Fitting a minibinder to a helical face of BAB1_1980

The helical face of the UPF0178 protein BAB1_1980, from Alphaproteobacteria, posed a problem of mixed chemistry. Small patches of alanine, valine and leucine lay among serines, acidic residues and long, positively charged side chains. A binder had to cover the greasy patches without leaving the nearby polar groups short of partners.

The target sequence: MENEPDTICILVDADACPVKAEIYRVAERHNLPVVIVANSFIAIPREAQRVERVVVSGNLDAADDWIAEHSRPGAVVVTADIPLASHALEKGASVIAPNGRIHTQSTIGNTLATRNLMDSLRSAGEVTGGPAPFAPKDRSAFLSALDLAIVRLKRAGFHAS

The starting binder, 63 residues long: QQQQEILERGFADFDEFKDYMMENYGGFIKREDYDSDEEFQEFLEQRYDVYQEVFREFEEEQQ

Predicted starting complex, target first:
Amino acid sequence: MENEPDTICILVDADACPVKAEIYRVAERHNLPVVIVANSFIAIPREAQRVERVVVSGNLDAADDWIAEHSRPGAVVVTADIPLASHALEKGASVIAPNGRIHTQSTIGNTLATRNLMDSLRSAGEVTGGPAPFAPKDRSAFLSALDLAIVRLKRAGFHAS
Amino acid sequence: QQQQEILERGFADFDEFKDYMMENYGGFIKREDYDSDEEFQEFLEQRYDVYQEVFREFEEEQQ
Repeated sequence: MENEPDTICILVDADACPVKAEIYRVAERHNLPVVIVANSFIAIPREAQRVERVVVSGNLDAADDWIAEHSRPGAVVVTADIPLASHALEKGASVIAPNGRIHTQSTIGNTLATRNLMDSLRSAGEVTGGPAPFAPKDRSAFLSALDLAIVRLKRAGFHAS
Repeated sequence: QQQQEILERGFADFDEFKDYMMENYGGFIKREDYDSDEEFQEFLEQRYDVYQEVFREFEEEQQ
């Protein structure tokens, strides 16, 4: 599963991931393995046939480190963490946020810099409010983004294992 | 089968794309999550355009 260079897998930063059901549906559609990586136990539905759980040590970076280590071409990484997204992209993975945003190497630098600036402005009281809350229609946006990322990989020559 | 063939050749038009999405993901892509029929239609049309860009990308590489 994890070290076959022409295969597709989905690596999930599962701590506070709101779209697990969507991930399982798309993975089932394409018959793909899913790795749920978290600091604690995450329940997996009985119907989820190819879902593996990886529970990492309790430090804050352990799940991110595991995912970055296993990122490679053909891996699709689901994460809301921008630094992890950047590391996974450097490894050649496809990266999608739970709200459906697709990250690329050409855009991630600006995304990270903008986020750092906004965090600084919020800390200084210059700007109020955080990112928009997760909305129900983000589920549809995410699902279609994941489906398309897999379609793109298949057309590039990657396949289900 | 027909679903796999579509993904290999791409969608002929928006109606074929919409049928694909509803057949495969109809329980997850829900009209009720949108404020209006128009907003939901716009979402589907935008997604159709993005899928078609991906299919076009690979056709260009074969030239």

All structures and effects on binding described here were computed, and none was measured at the bench. Each trial made substitutions in the binder and was compared with the reference, the best design up to that point.

Trial 1 combined F28I, E39D, F55M and F58W, and predicted affinity was far lower. In the binder's loop, isoleucine kept the target's R25 and L143 but missed A21 and E22, which the ring of F28 had reached. The shorter D39 lost the salt bridge to target K137, and binder D33 also let go of the target. M55 spread over more of the surface and W58 shifted from target R155 to R152, but no single substitution could be blamed.

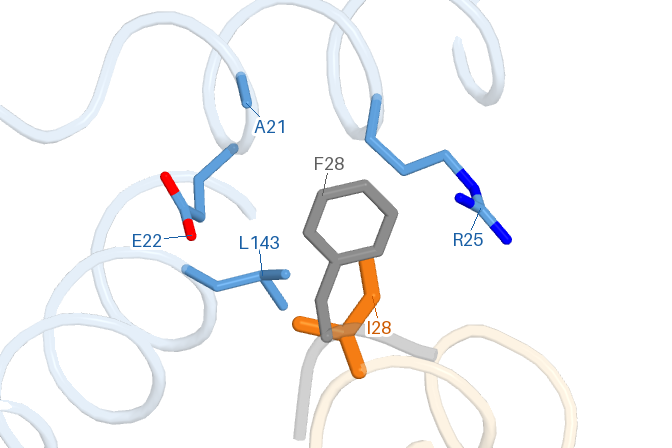
F28I beside target A21, E22, R25 and L143, with the old side chain gray, the new one orange and the target's residues blue. Here and below, any dashes link polar atoms that lie close in one sampled model; the discussion ignores those that don't recur across predictions.

Trial 2, F58E alone, scored about level with the reference, which stayed in place. The phenylalanine had rested against target R155 and A156. Glutamate gave up A156 but formed a salt bridge with R155, suggesting a roughly even trade of nonpolar contact for charge pairing.

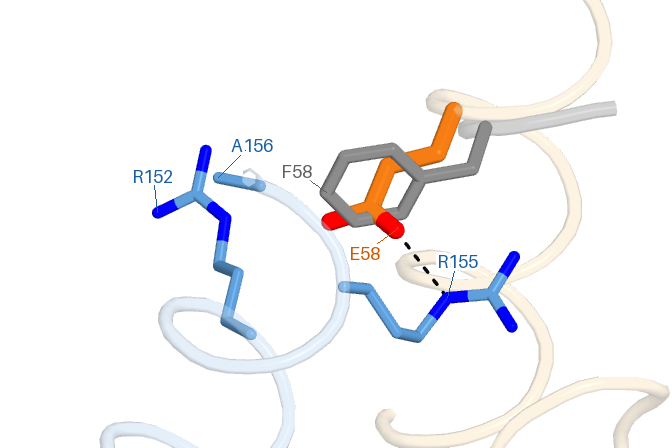
F58E with target R152, R155 and A156.

With Y20I, I29V, E39K and Y51L, trial 3 was expected to be a much weaker binder. It could not be placed reliably on the target. The substitutions removed tyrosine hydroxyls that had hydrogen-bonded to target D147 and put a positive charge where glutamate had paired with target K137, both plausible costs.

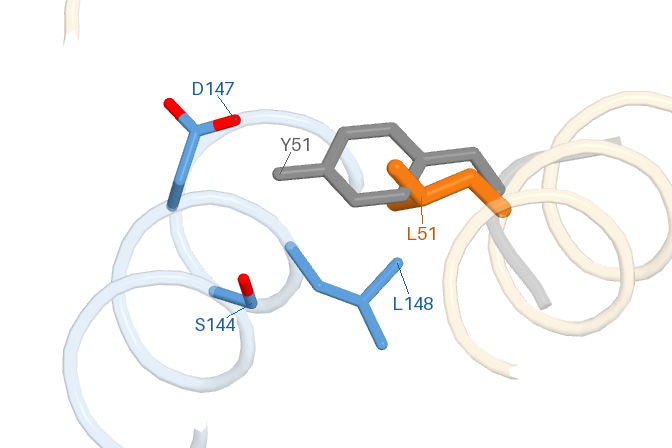
Y51L with target S144, D147 and L148.

Trial 4 brought M21R, R47Q, V50I and F58L, and scored far below the reference. The hydrogen bond from binder R47 to target S144 disappeared, although R21 made one instead. I50 only grazed target L148, and L58 exchanged A156 for R152. These modest shifts did not readily explain so large a drop.

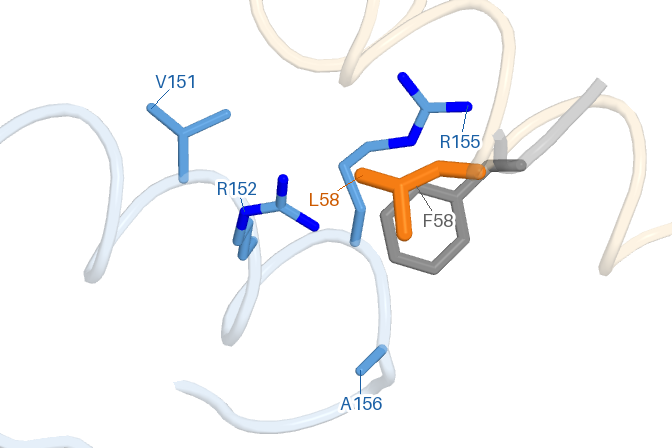
F58L with target V151, R152, R155 and A156.

Predicted affinity was lower for I29Y in trial 5. Tyrosine touched target S140 and L143 just as isoleucine had, but binder M21 lost contact with target S144, while binder Y51 gained a hydrogen bond to the backbone of target L148. The larger ring may have nudged its neighbors out of their earlier fit.

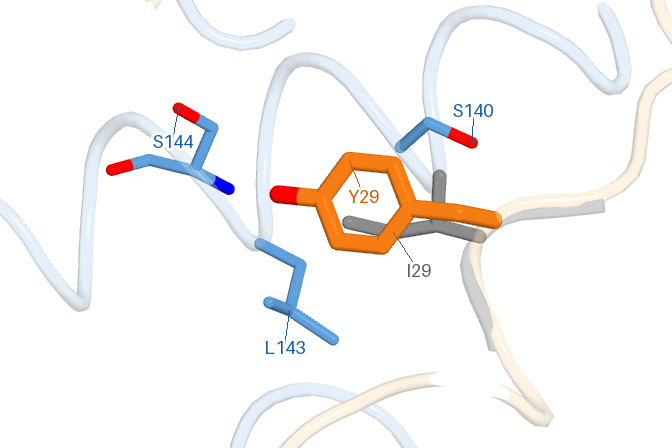
I29Y with target S140, L143 and S144.

Trial 6 paired Y25Q with F58Y and was expected to be a weaker binder. Binder Y25, in the second helix, had lain against target R25, V26, R29, L143 and D147, hydrogen-bonding to the aspartate. Glutamine held none of these, and binder N24 lost its bonds to the two arginines, which turned to binder Y20 and E23. Since Y58 kept the old contacts, the missing ring at 25 was the likelier cause.

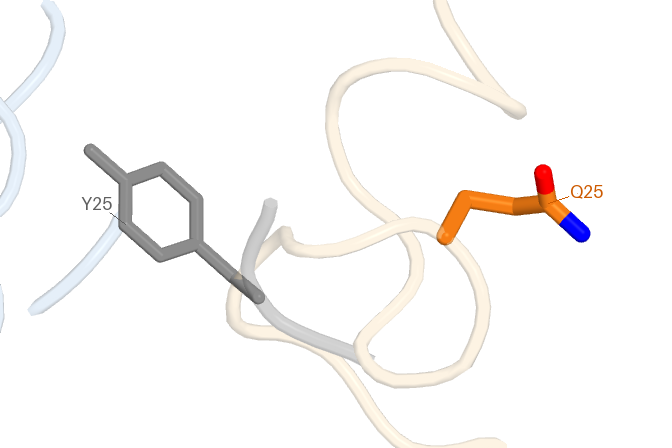
Y25Q, with the old binder laid onto the new pose and no target residue close enough to draw.

In trial 7, Y51R scored below the reference. The tyrosine, in the third helix, had hydrogen-bonded to target D147 and the backbone of S144 while leaning on L148. Arginine made a salt bridge to D147 and still touched L148, but lost the backbone bond. A rigid ring with a precisely placed hydroxyl apparently suited this spot better than a flexible opposite charge.

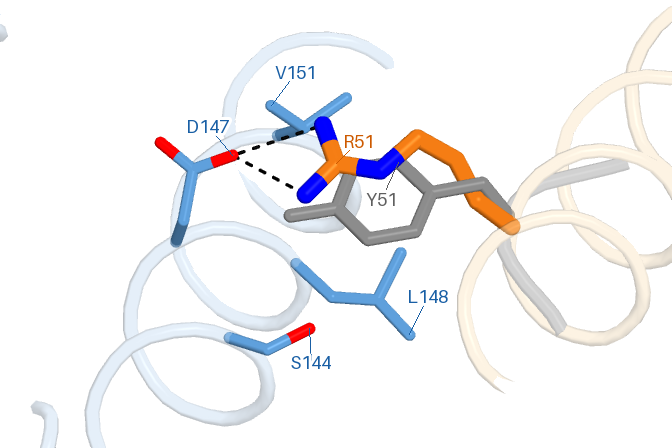
Y51R with target S144, D147, L148 and V151.

R9A, Y20W, E39L and E57L made up trial 8, whose predicted affinity was much lower. Tryptophan merely brushed target D147, where Y20 had formed a hydrogen bond, and the leucines could not replace the salt bridges to target K137 and R152. Binder R9 had made little contact to begin with. How the cost was divided remained unknown.

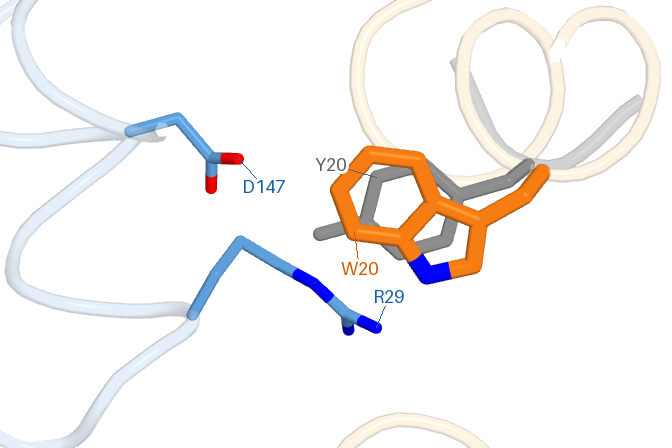
Y20W with target R29 and D147.

Trial 9, with E8D, I29T, R47Q and E57D, also scored far below the reference. The smaller, more polar T29 hardly reached target S140 and L143, Q47 lacked arginine's hydrogen bond to target S144, and D57 made no salt bridge to target R152. D8 kept its backbone bond to target R155. The cost may have come from several losses adding up.

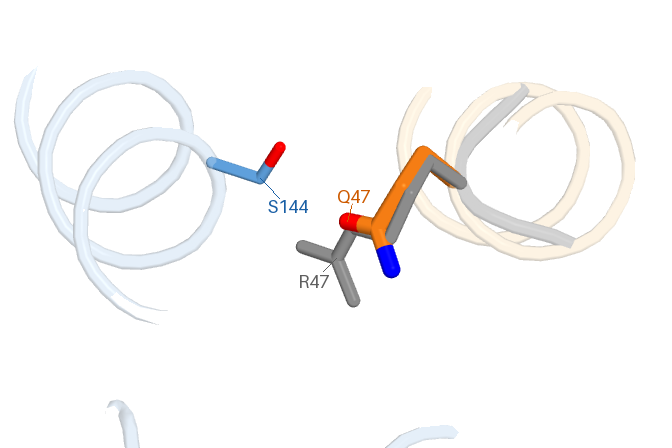
R47Q with target S144, the old binder laid onto the new pose.

E8A left predicted affinity essentially unchanged in trial 10 and was not kept. This first-helix position hydrogen-bonded to target R155 through its backbone, which alanine could do as well as glutamate.

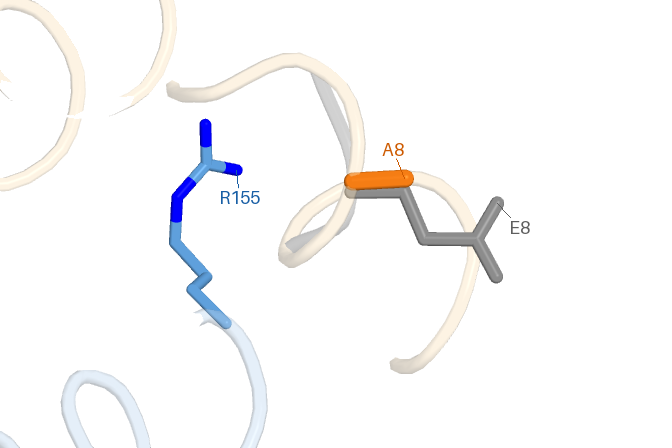
E8A with target R155.

Trial 11, Y34F, was expected to be a stronger binder and became the reference. In the loop, tyrosine had touched only target K137, whereas phenylalanine also reached S140, although binder D33 lost its contact with K137. The hydroxyl had made no hydrogen bond to the target, and removing it may have let the ring settle closer.

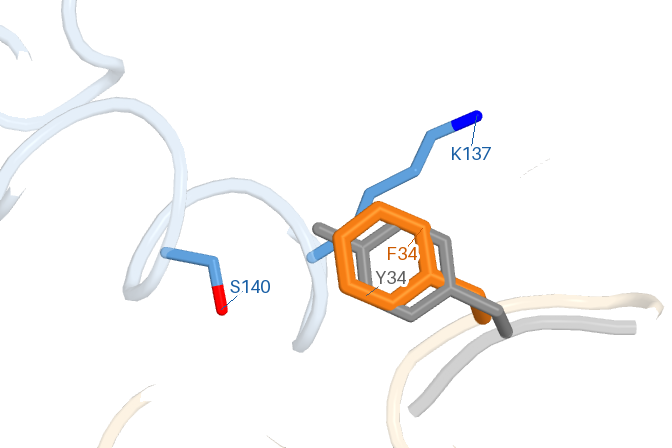
Y34F with target K137 and S140.

Trial 12 added N24Q, D33E, F55L and E59D to that design, and predicted affinity was far lower. Q24 preserved the old contacts, E33 gained a hydrogen bond to target S140, and D59 formed a salt bridge with target R155. However, L55 lost target V151, which the phenylalanine had covered, and binder E8 lost its backbone bond to R155. Those losses may have outweighed the new polar contacts.

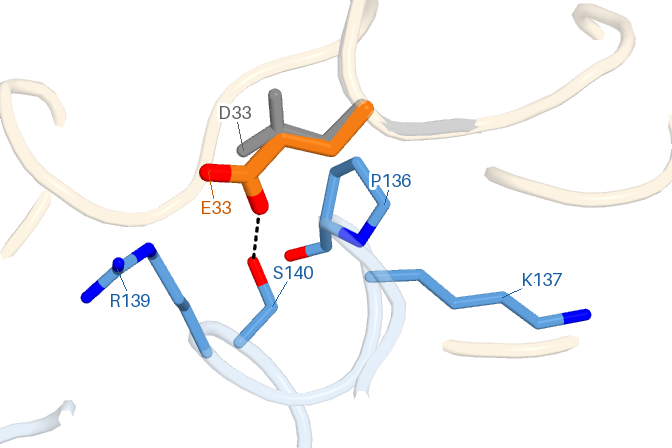
D33E with target P136, K137, R139 and S140.

Y25Q and D33S together, in trial 13, scored far below the reference. Glutamine at 25 again had no lasting contact, and binder N24 again lost target R25 and R29. S33 stayed against target P136 and added a backbone hydrogen bond with K137. The repeated pattern strengthened the inference that the tyrosine supported this end of the interface.

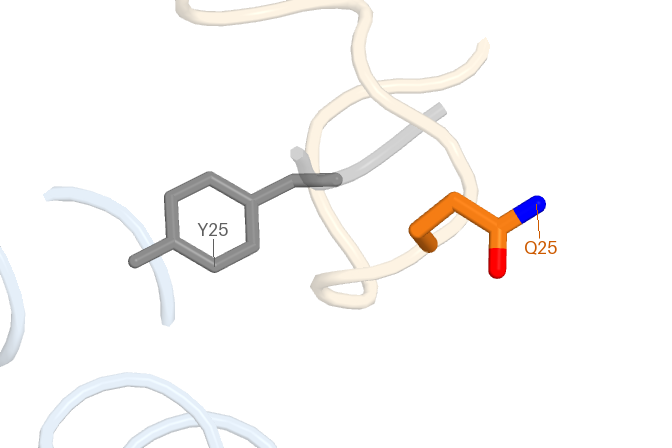
Y25Q, with the old binder laid onto the new pose and no target residue near enough to be shown.

Trial 14 introduced F43T and F55N and was expected to be a much weaker binder. The prediction settled on no dependable arrangement of the two proteins. In the third helix, F43 had covered target S140 and A141, and F55 had covered V151 and R155. Small polar side chains probably could not supply that nonpolar surface.

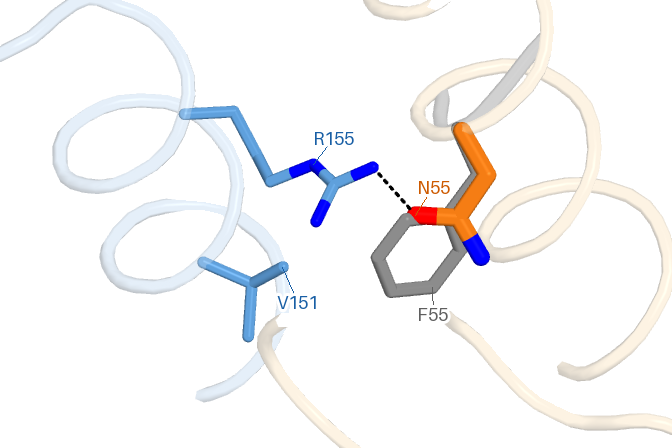
F55N with target V151 and R155.

Predicted affinity was higher in trial 15, so its substitutions, Q2N, F28Y, Q41L and V50A, were all carried forward. Y28 kept a ring against target A21, R25 and L143 while releasing E22, and binder Y20 gained a hydrogen bond to target R29. A50 only skimmed target L148, and positions 2 and 41 made no stable contact before or after. The source of the gain was unclear.

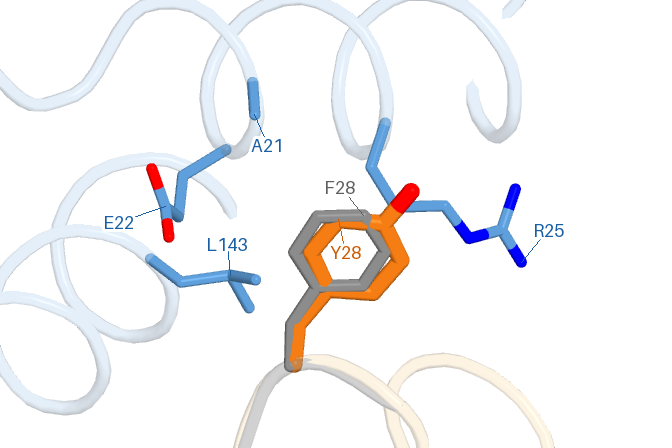
F28Y with target A21, E22, R25 and L143.

Trial 16, A12R with E57Y, scored above the reference and replaced it. Neither new side chain held onto the target, and the salt bridge from E57 to target R152 was gone. The contacts did not explain the improvement, but that bridge was evidently dispensable, making it a less likely culprit in trials 8 and 9.

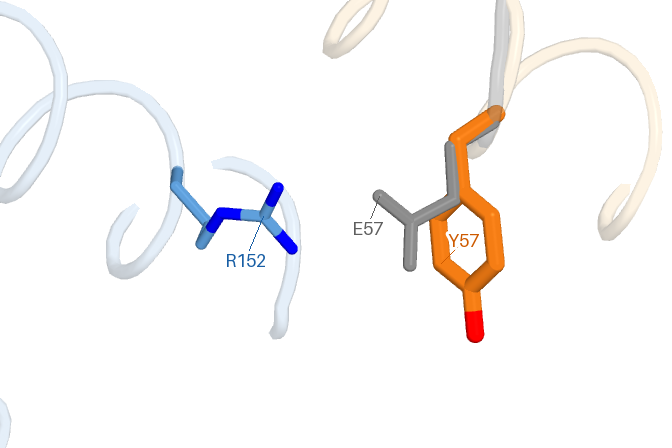
E57Y with target R152.

For D33E and Y51N in trial 17, predicted affinity was far lower. The binder's position became uncertain, so new contacts could not be read. Asparagine was probably too short to link target S144, D147 and L148 as tyrosine had, though the change at 33, next to target P136 and K137, may also have contributed.

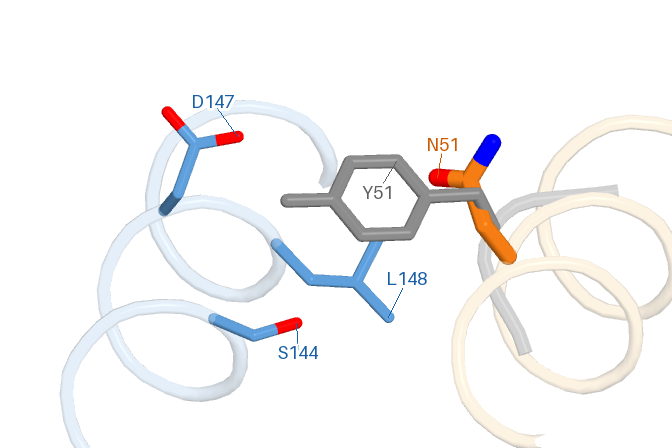
Y51N with target S144, D147 and L148, the variant laid onto the earlier design's pose.

Trial 18 reversed an earlier substitution with A50V and scored about the same as the reference, so alanine stayed. Valine touched target L148 more fully and reached A124, while binder D33 lost a backbone hydrogen bond with target K137. The tie suggested that V50A had not driven the gain in trial 15.

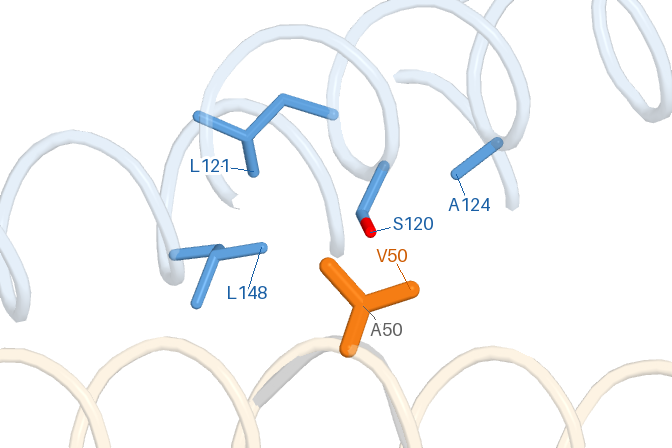
A50V with target S120, L121, A124 and L148, the old binder laid onto the new pose.

Trial 19 combined Q3M, Y25M, F34N and F58M and was expected to be a far weaker binder. No trustworthy complex emerged. Binder Q3's hydrogen bond to target R29 was no longer possible, and the rings at 25, 34 and 58 were gone, probably too much contact surface to surrender at once.

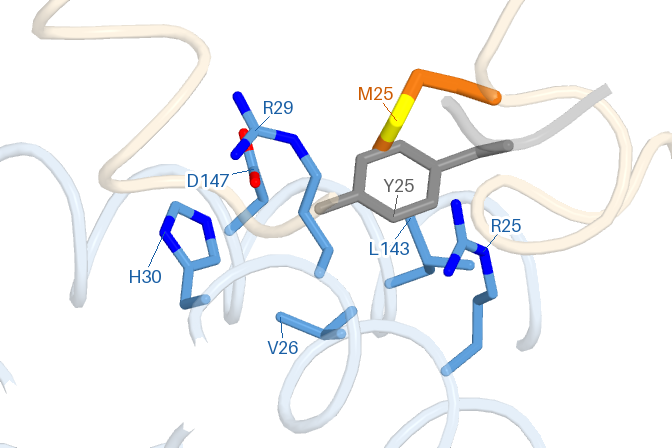
Y25M with target R25, V26, R29, H30, L143 and D147, the variant laid onto the earlier design's pose.

The best design was that of trial 16, carrying Q2N, A12R, F28Y, Y34F, Q41L, V50A and E57Y. Its predicted affinity was far higher than that of the start, and its interface was modelled with confidence.

Its sequence: QNQQEILERGFRDFDEFKDYMMENYGGYIKREDFDSDEEFLEFLEQRYDAYQEVFRYFEEEQQ

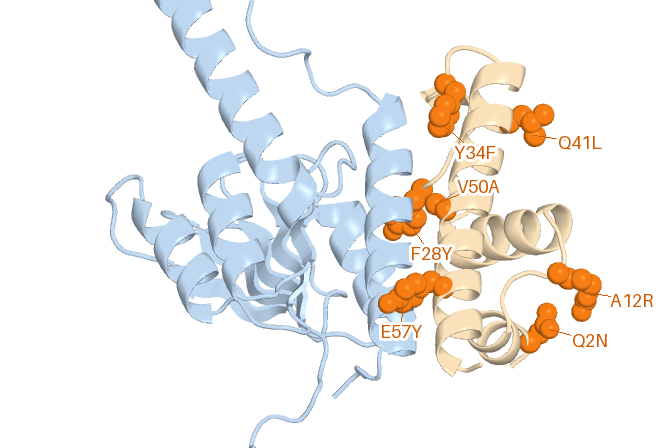
The whole final complex, with the target pale blue, the binder pale orange and the side chains that differ from the start as orange spheres.

The predictions favored a binder that laid aromatic rings along this face and offered hydroxyls to target D147. Tyrosines at binder positions 20, 25 and 51 served that aspartate, with Y25 also covering the patch around target V26 and L143. The loop did best with a ring at 28, isoleucine at 29 and phenylalanine at 34. Phenylalanines at 43 and 55 covered target A141 and V151, while binder N24, E39 and R47 paired with target R29, K137 and S144, respectively. Of these, only positions 29, 34 and 51 were tested singly, so the case for the others was less direct.

Binder positions 8, 50, 57 and 58 tolerated at least some change. The predictions argued against replacing the central rings with smaller or more flexible side chains, putting tyrosine at 29, or assuming that a new salt bridge would make up for a lost close fit.